Side-chain recognition between a nanobody and a maleylpyruvate isomerase family protein

The target was a maleylpyruvate isomerase family protein from the Terrabacteria group, possibly a single domain of it. Its site combined helices bearing histidines, tryptophans and charged residues with an acidic stretch and proline-containing loops.

Target sequence: MSEQSSEIERNRAELKRMRAIVTRLDDEELSRPVNESWTVAGVLAHVAFWDGRALFLVEKLVRGEPLSPSDEEPEDVDWINDATRPLIHAIPPRRAADLALSLAEAVDERLASLKPELVRKTWPSDPTSPVNASRAEHRGEHLDEIEASLRN

Starting nanobody: QVQLVESGGGLVQAGGSLRLSCAVSGRVGEGAAYGWFRQAPGKEREFVATIFRMDSRTLYADSVKGRFTISRDTAKNMVFLQMNSLKIEDTALYYCAVLLSARRGLTPDPDKYDYWGQGTQVTVSS

Predicted starting complex, target first:
């Protein structure tokens, strides 16, 4: 099994898990705090944001477009998360959840369809690439946070 | 305040394996990276490996590529260094560290890290 195939399978597993969680939760649960900064829906839309960034970068790779400095290294992930939080929390909770699913589906499908020559230009195949083909860890960590918060 | 506590060091035969653990406590933002560094007596601290908190992307020193693996357990807030095919020259005091505002170009530089553990000794015998 190729390295790309393993990453695709891991991504799909966390997407399936995310879909199951989103389907189970009602609007009240989506509005609950996960921590002092984020609601459940907020975390889901935050996941959507970073899957959307990954999709944007993989699309540039497919089109053969040169990367800009901002593509290669985000300046400050915590600053970006803090700056986007008010906009994210303005999204209606059910729409935030749907967006998380749709962007994860889009980036997973794009990554799964890459030709081998382009796969070699993505992380982890290229350790220096900003195009991260491994979406599963970020989704999984946040889904763990959501599930933990709802057991209380 | 962030605290890091290493464990798992010890004496091991050349060619053997050892797994180091780093327990992380305190708030660490998604923009952070965790690093393993090592220092042999009379030498400078040497970069070993880094893992980014957000997406678990990794970087390795050339001297350890293919032999060492950095990983995380997010539920337990742990960072690991699996060391295989150990060599005598891997003998060192191993440190876990966190860089709160990580960027790829900064993570190999020990002077950029904000918090450090106390270190765990790894000794490789022939």
């Amino acid at each position: 099994m190729s390295e790309q195939s393993s990453e695709i399978e891991r991504n799909r597993a966390e997407l399936k898990r995310m879909r199951a969680i989103v389907t189970r939760l009602d609007d009240e649960e989506l509005s609950r705090p996960v921590n002092e900064s984020w609601t459940v829906a907020g975390v889901l839309a935050h996941v959507a944001f970073w899957d959307g960034r990954a999709l944007f970068l993989v699309e540039k790779l497919v089109r053969g477009e040169p990367l800009s400095p901002s593509d290669e290294e985000p300046e400050d992930v915590d600053w970006i998360n803090d700056a986007t939080r008010p906009l994210i929390h303005a999204i209606p909770p059910r729409r935030a959840a749907d967006l998380a699913l749709s962007l994860a589906e889009a980036v997973d499908e794009r990554l799964a369809s890459l030709k081998p020559e382009l796969v070699r230009k993505t992380w982890p195949s290229d350790p220096t690439s900003p195009v991260n083909a491994s979406r599963a860890e970020h989704r999984g960590e946040h889904l763990d946070e959501i599930e933990a918060s709802l057991r209380n | 305040q962030v605290q890091l506590v290493e464990s798992g060091g010890g004496l091991v035969q050349a060619g053997g394996s050892l797994r180091l653990s780093c327990a992380v406590s305190g708030r660490v933002g998604e923009g952070a990276a965790y690093g393993w560094f090592r220092q042999a007596p009379g030498k400078e601290r040497e970069f070993v490996a880094t893992i980014f908190r957000m997406d678990s992307r990794t970087l390795y020193a050339d001297s350890v590529k293919g032999r060492f693996t950095i990983s995380r357990d997010t539920a337990k807030n742990m960072v690991f260094l699996q060391m295989n095919s150990l060599k005598i020259e891997d003998t060192a005091l191993y440190y876990c560290a966190v860089l709160l505002s990580a960027r790829r170009g900064l993570t190999p530089d020990p002077d950029k890290y904000d918090y450090w553990g106390q270190g765990t000794q790894v000794t490789v015998s022939s």

Residues are numbered sequentially along each chain, without an antibody numbering scheme. All structures and outcomes described here were computed, not measured.

The starting binder reached the target through all three complementarity-determining regions (CDRs) and part of its framework. Each design was made from, and compared with, the best so far, called the incumbent.

The M54F swap in CDR2 left predicted binding about the same. The binder's Met54 had rested against the target's Trp50, Val77 and His138, and phenylalanine kept only the first two. Contacts elsewhere were both gained and lost, and the starting design remained the incumbent.

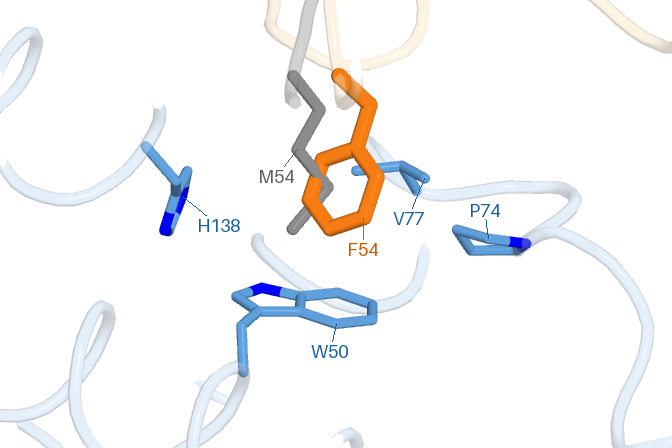
M54F beside the target's Trp50, Val77 and His138, with the old side chain gray, the new one orange and target residues blue. Throughout, dashed lines are the polar contacts of just the one model drawn; the discussion ignores those that don't recur across predictions.

Together, R53Q in CDR2 and S101T in CDR3 were predicted to weaken binding and were dropped. The binder's Arg53 had formed a salt bridge with the target's Glu141, which neutral glutamine only grazed, while Thr101 settled against the target's Asp76. The lost charge was a plausible cause, though the pairing left this unproven.

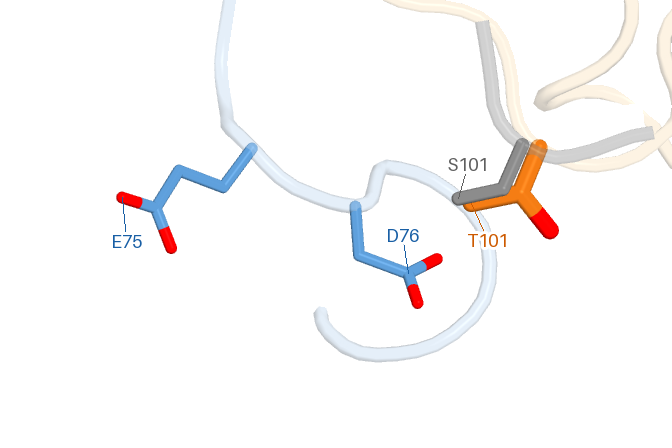
S101T near the target's Glu75 and Asp76.

Combining R27Y in CDR1 with R57S in CDR2 brought a large predicted loss. The binder's Arg27 had paired with the target's Glu36, and its Arg57 had lain against the target's Trp123 and Asn132 while hydrogen-bonding to the Ser129 backbone. This discarded design could not be placed reliably, and neither swap could be blamed alone.

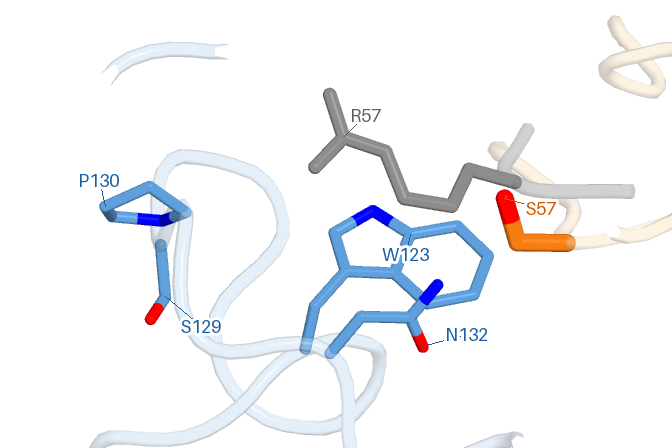
R57S with the target's Trp123, Ser129, Pro130 and Asn132.

R53K made no clear difference in silico and was not kept. Lysine preserved the salt bridge to the target's Glu141, suggesting that either positive side chain could serve in this pose.

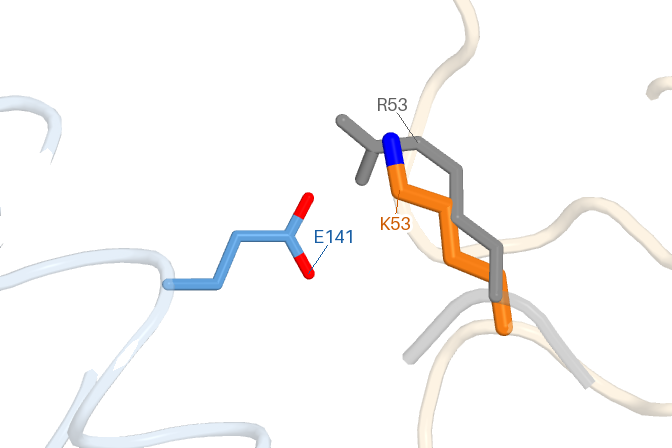
R53K beside the target's Glu141.

T58S in CDR2 and S101A in CDR3 were jointly neutral for predicted binding, so the incumbent stood. Either residue at binder position 58 merely brushed the target's Trp123, and alanine gave up only a faint contact with the target's Asp76.

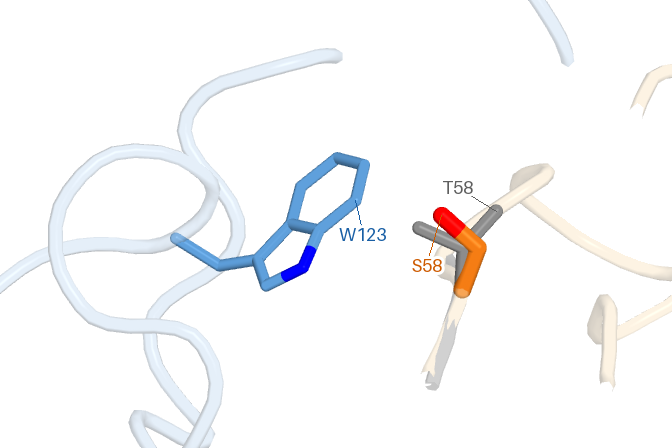
T58S near the target's Trp123.

The design carrying D55E in CDR2 and T107V in CDR3 was predicted to bind more tightly and became the incumbent. The binder's Glu55 retained aspartate's hydrogen bond to the target's Asn132, and its longer side chain also met the target's Trp50 and Arg53 and formed a salt bridge with Arg135. Binder position 107 made no lasting contact either way. Added reach was a likely explanation, but the swaps were not separated and the whole pose shifted. The binder's Phe52 now met the target's Pro74 and its Arg53 added a bridge to Glu137, while CDR1 lost its bonds to the target's Glu36 and Asp78.

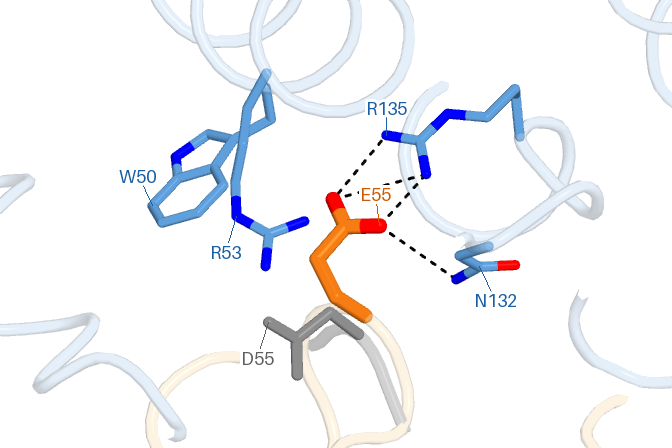
D55E among the target's Trp50, Arg53, Asn132 and Arg135, with the old binder laid onto the new pose.

G31K in CDR1 was predicted to weaken binding greatly and was set aside. The binder's Gly31 had lightly touched the target's Val77 and Asp78. Despite that nearby acid, no dependable pose emerged with lysine, perhaps because so long a side chain could not be accommodated.

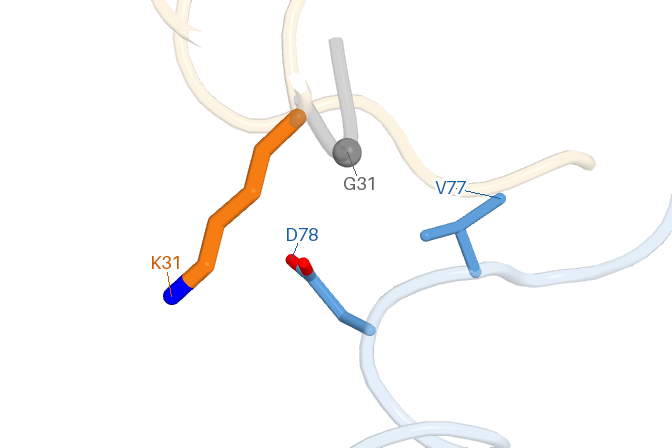
G31K near the target's Val77 and Asp78.

R53Y underperformed in silico and was dropped. The binder's arginine had bridged to the target's Glu137 and Glu141, whereas tyrosine leaned on and hydrogen-bonded to Glu141 alone. A neutral donor seemed a poor substitute for a positive charge between these carboxylates.

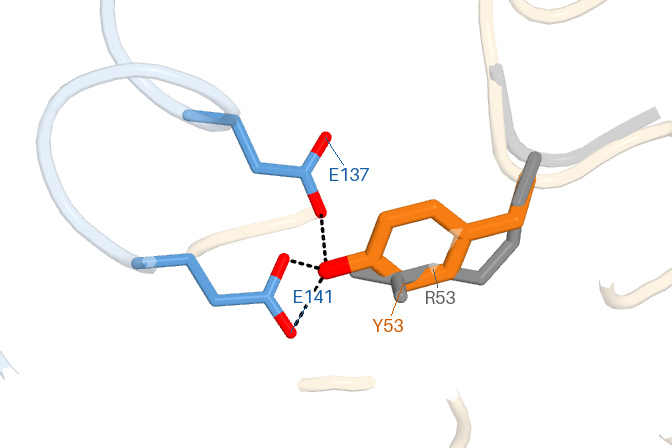
R53Y beside the target's Glu137 and Glu141.

R57K yielded a predicted gain and was carried forward. In the shifted pose, the binder's Arg57 lay along the target's acidic stretch, bridging to Glu75 and hydrogen-bonding to the backbone of Asp71, Glu72 and Glu73, close to the like charge of the target's Arg53. Lysine kept all this except the Glu72 bond, so the local contacts did not explain the gain. Elsewhere, the binder's framework Arg72 and Thr74 reached the target's Trp123, and its Arg103 paired with Asp76, although its Glu55 lost the bond to Asn132.

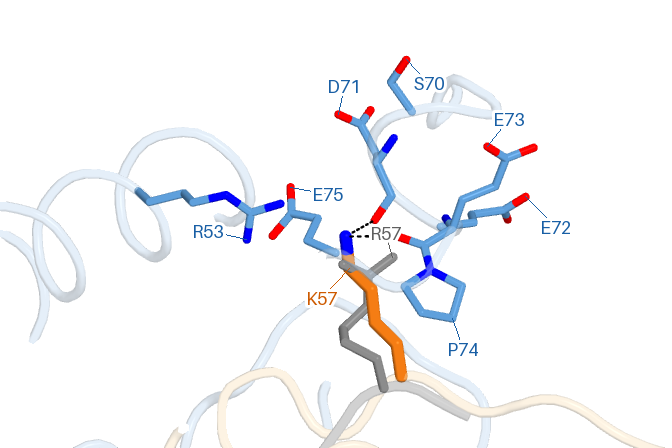
R57K with the target's Arg53 and the stretch from Ser70 to Glu75.

With E55N, the binder was predicted to bind far more weakly, and the incumbent stayed. Its glutamate had rested on the target's Trp50, while asparagine only skimmed Glu73 and Asn132. The binder's Arg53 also lost its bridge to the target's Glu137. Shorter and uncharged, asparagine probably suited a spot near the target's arginines less well.

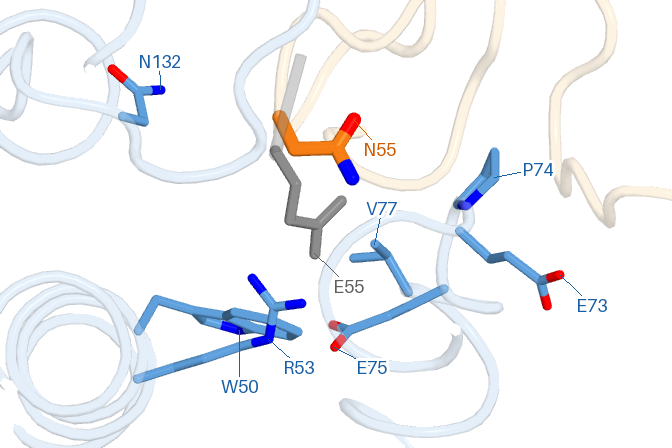
E55N among the target's Trp50, Arg53, Glu73 and Asn132.

L59F in CDR2 caused a large predicted loss and was not retained. The binder's leucine had sat against the target's Pro74, but phenylalanine found no stable partner. The rigid ring apparently could not reproduce that nonpolar fit.

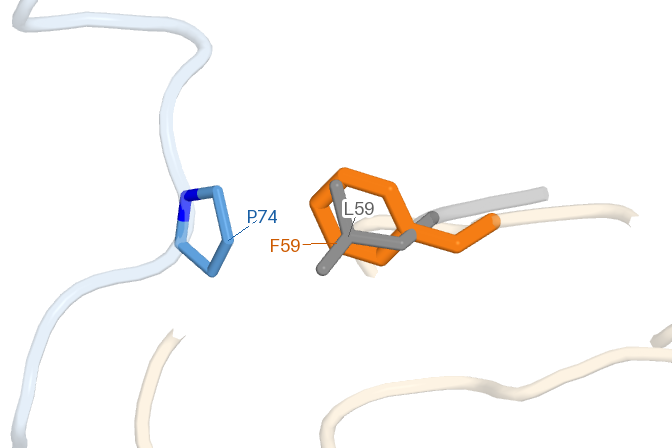
L59F near the target's Pro74.

E30T in CDR1 underperformed badly in silico and was discarded. The binder's Glu30 had accepted hydrogen bonds from the target's His46, Asn81, His138 and His142, and with threonine the model found no trustworthy arrangement. Threonine had neither the length nor the carboxylate, so this polar cluster had probably lost its anchor.

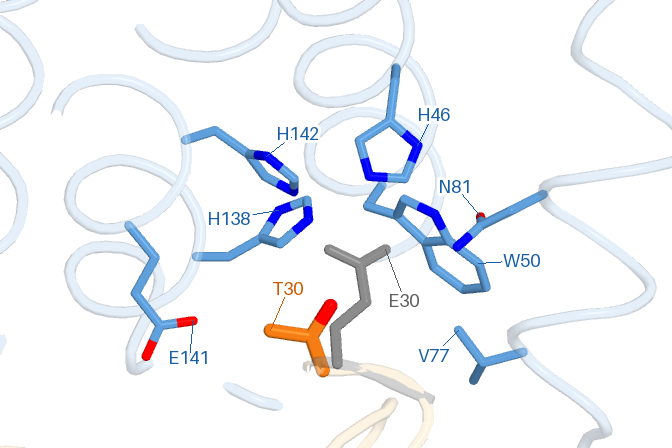
E30T among the target's His46, Asn81, His138 and His142, with the variant laid onto the earlier design's pose.

S56D in CDR2 was predicted to weaken binding sharply and was dropped. Like serine, aspartate touched the target's Trp123, but the binder's Arg72 and Thr74 lost their hold on that ring. A negative charge beside the tryptophan may have unsettled this patch.

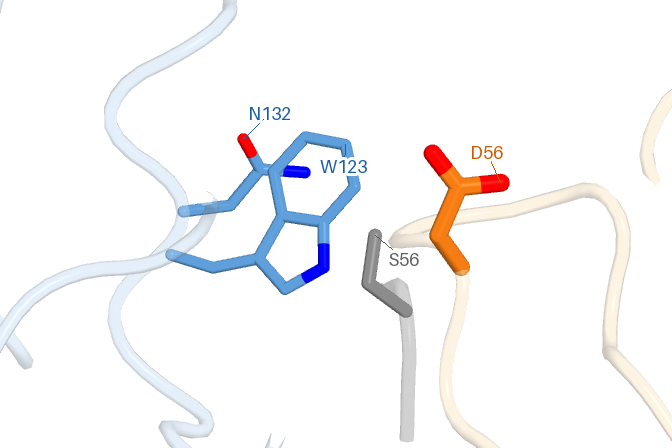
S56D near the target's Trp123 and Asn132.

R53K, applied to the current incumbent, was predicted to strengthen binding and was adopted. Lysine kept the salt bridge to the target's Glu141 and lay against Glu137, where arginine had bridged to both. The binder's Glu30 fitted more closely against the target's His138, while its Arg103 lost the bridge to Asp76. These contacts offered no clear reason for the gain, but the swap's earlier neutrality suggested that its value depended on the surrounding design.

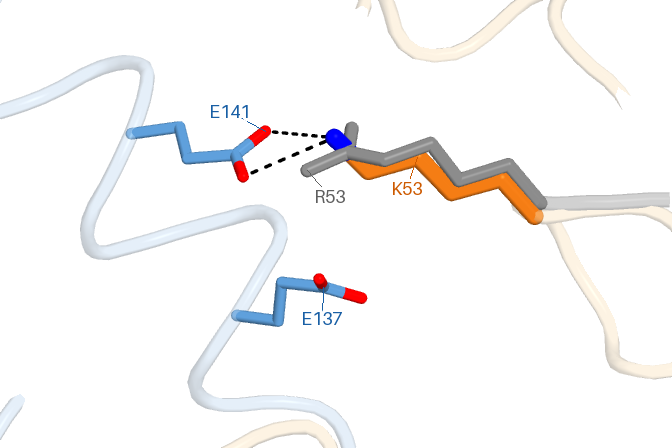
R53K beside the target's Glu137 and Glu141.

F52S in CDR2 with L100E in CDR3 gave a predicted loss, and neither was kept. The binder's Ser52 lacked phenylalanine's contact with the target's Pro74, and its Leu59 came away from that proline too. The binder's Glu100 gave up leucine's slight touch on the target's Asp78. Lost nonpolar contact or repulsion between acids could each have contributed.

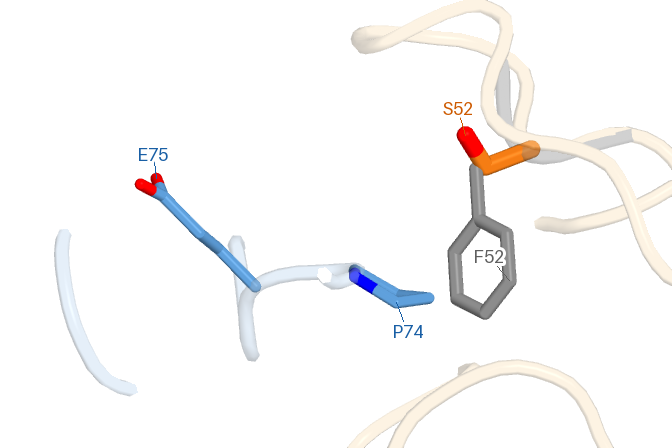
F52S near the target's Pro74 and Glu75.

G31T with S56N outperformed the incumbent in silico and replaced it. The binder's Thr31 rested on the target's Asp78, which glycine had only grazed. Its Asn56 stayed against the target's Trp123 but gave up serine's contacts with Asn132 and the Ser129 backbone. The binder's Glu55 regained its bond to Asn132, and its Arg103 and Arg104 engaged the target's Asp78 and Asp76, respectively. Credit could not be divided, but compact, neutral side chains appeared acceptable where lysine and aspartate had fared poorly.

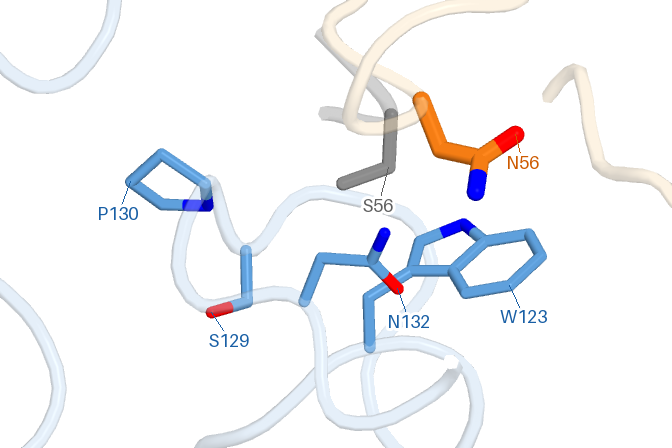
S56N with the target's Trp123, Ser129, Pro130 and Asn132.

This design was the best overall, carrying G31T, R53K, D55E, S56N, R57K and T107V. It was predicted to bind far more tightly than the start, with a confidently modelled interface.

Final nanobody: QVQLVESGGGLVQAGGSLRLSCAVSGRVGETAAYGWFRQAPGKEREFVATIFKMENKTLYADSVKGRFTISRDTAKNMVFLQMNSLKIEDTALYYCAVLLSARRGLVPDPDKYDYWGQGTQVTVSS

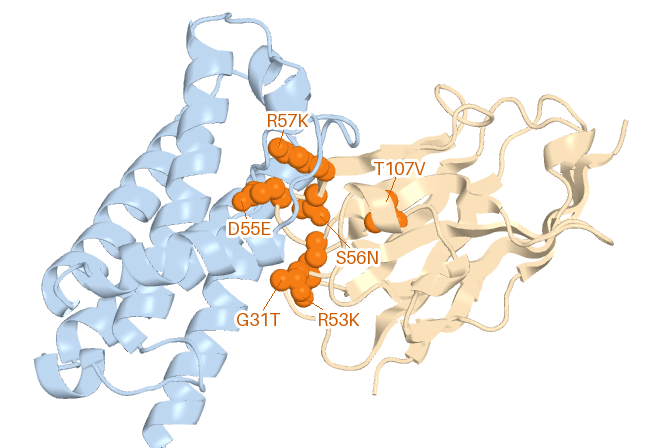
The final complex, with the target pale blue, the binder pale orange and side chains that differ from the start as orange spheres.

The predictions favored a binder with glutamate at position 30, reaching into the target's histidine cluster, and another at 55, near the target's Trp50, Asn132 and Arg135. They favored positive charge, ultimately lysine, at binder position 53 for the target's Glu137 and Glu141, and at 57 for its acidic stretch. The binder's Phe52 and Leu59 covered the target's Pro74, Met54 lay against Trp50 and Val77, and the CDR3 arginines met further target acids, though these arginines were never varied. Binder positions 31 and 56 suited small, neutral residues. The predictions argued against shortening and neutralizing either glutamate, removing the charge at 53, or placing lysine at 31, aspartate at 56 or phenylalanine at 59.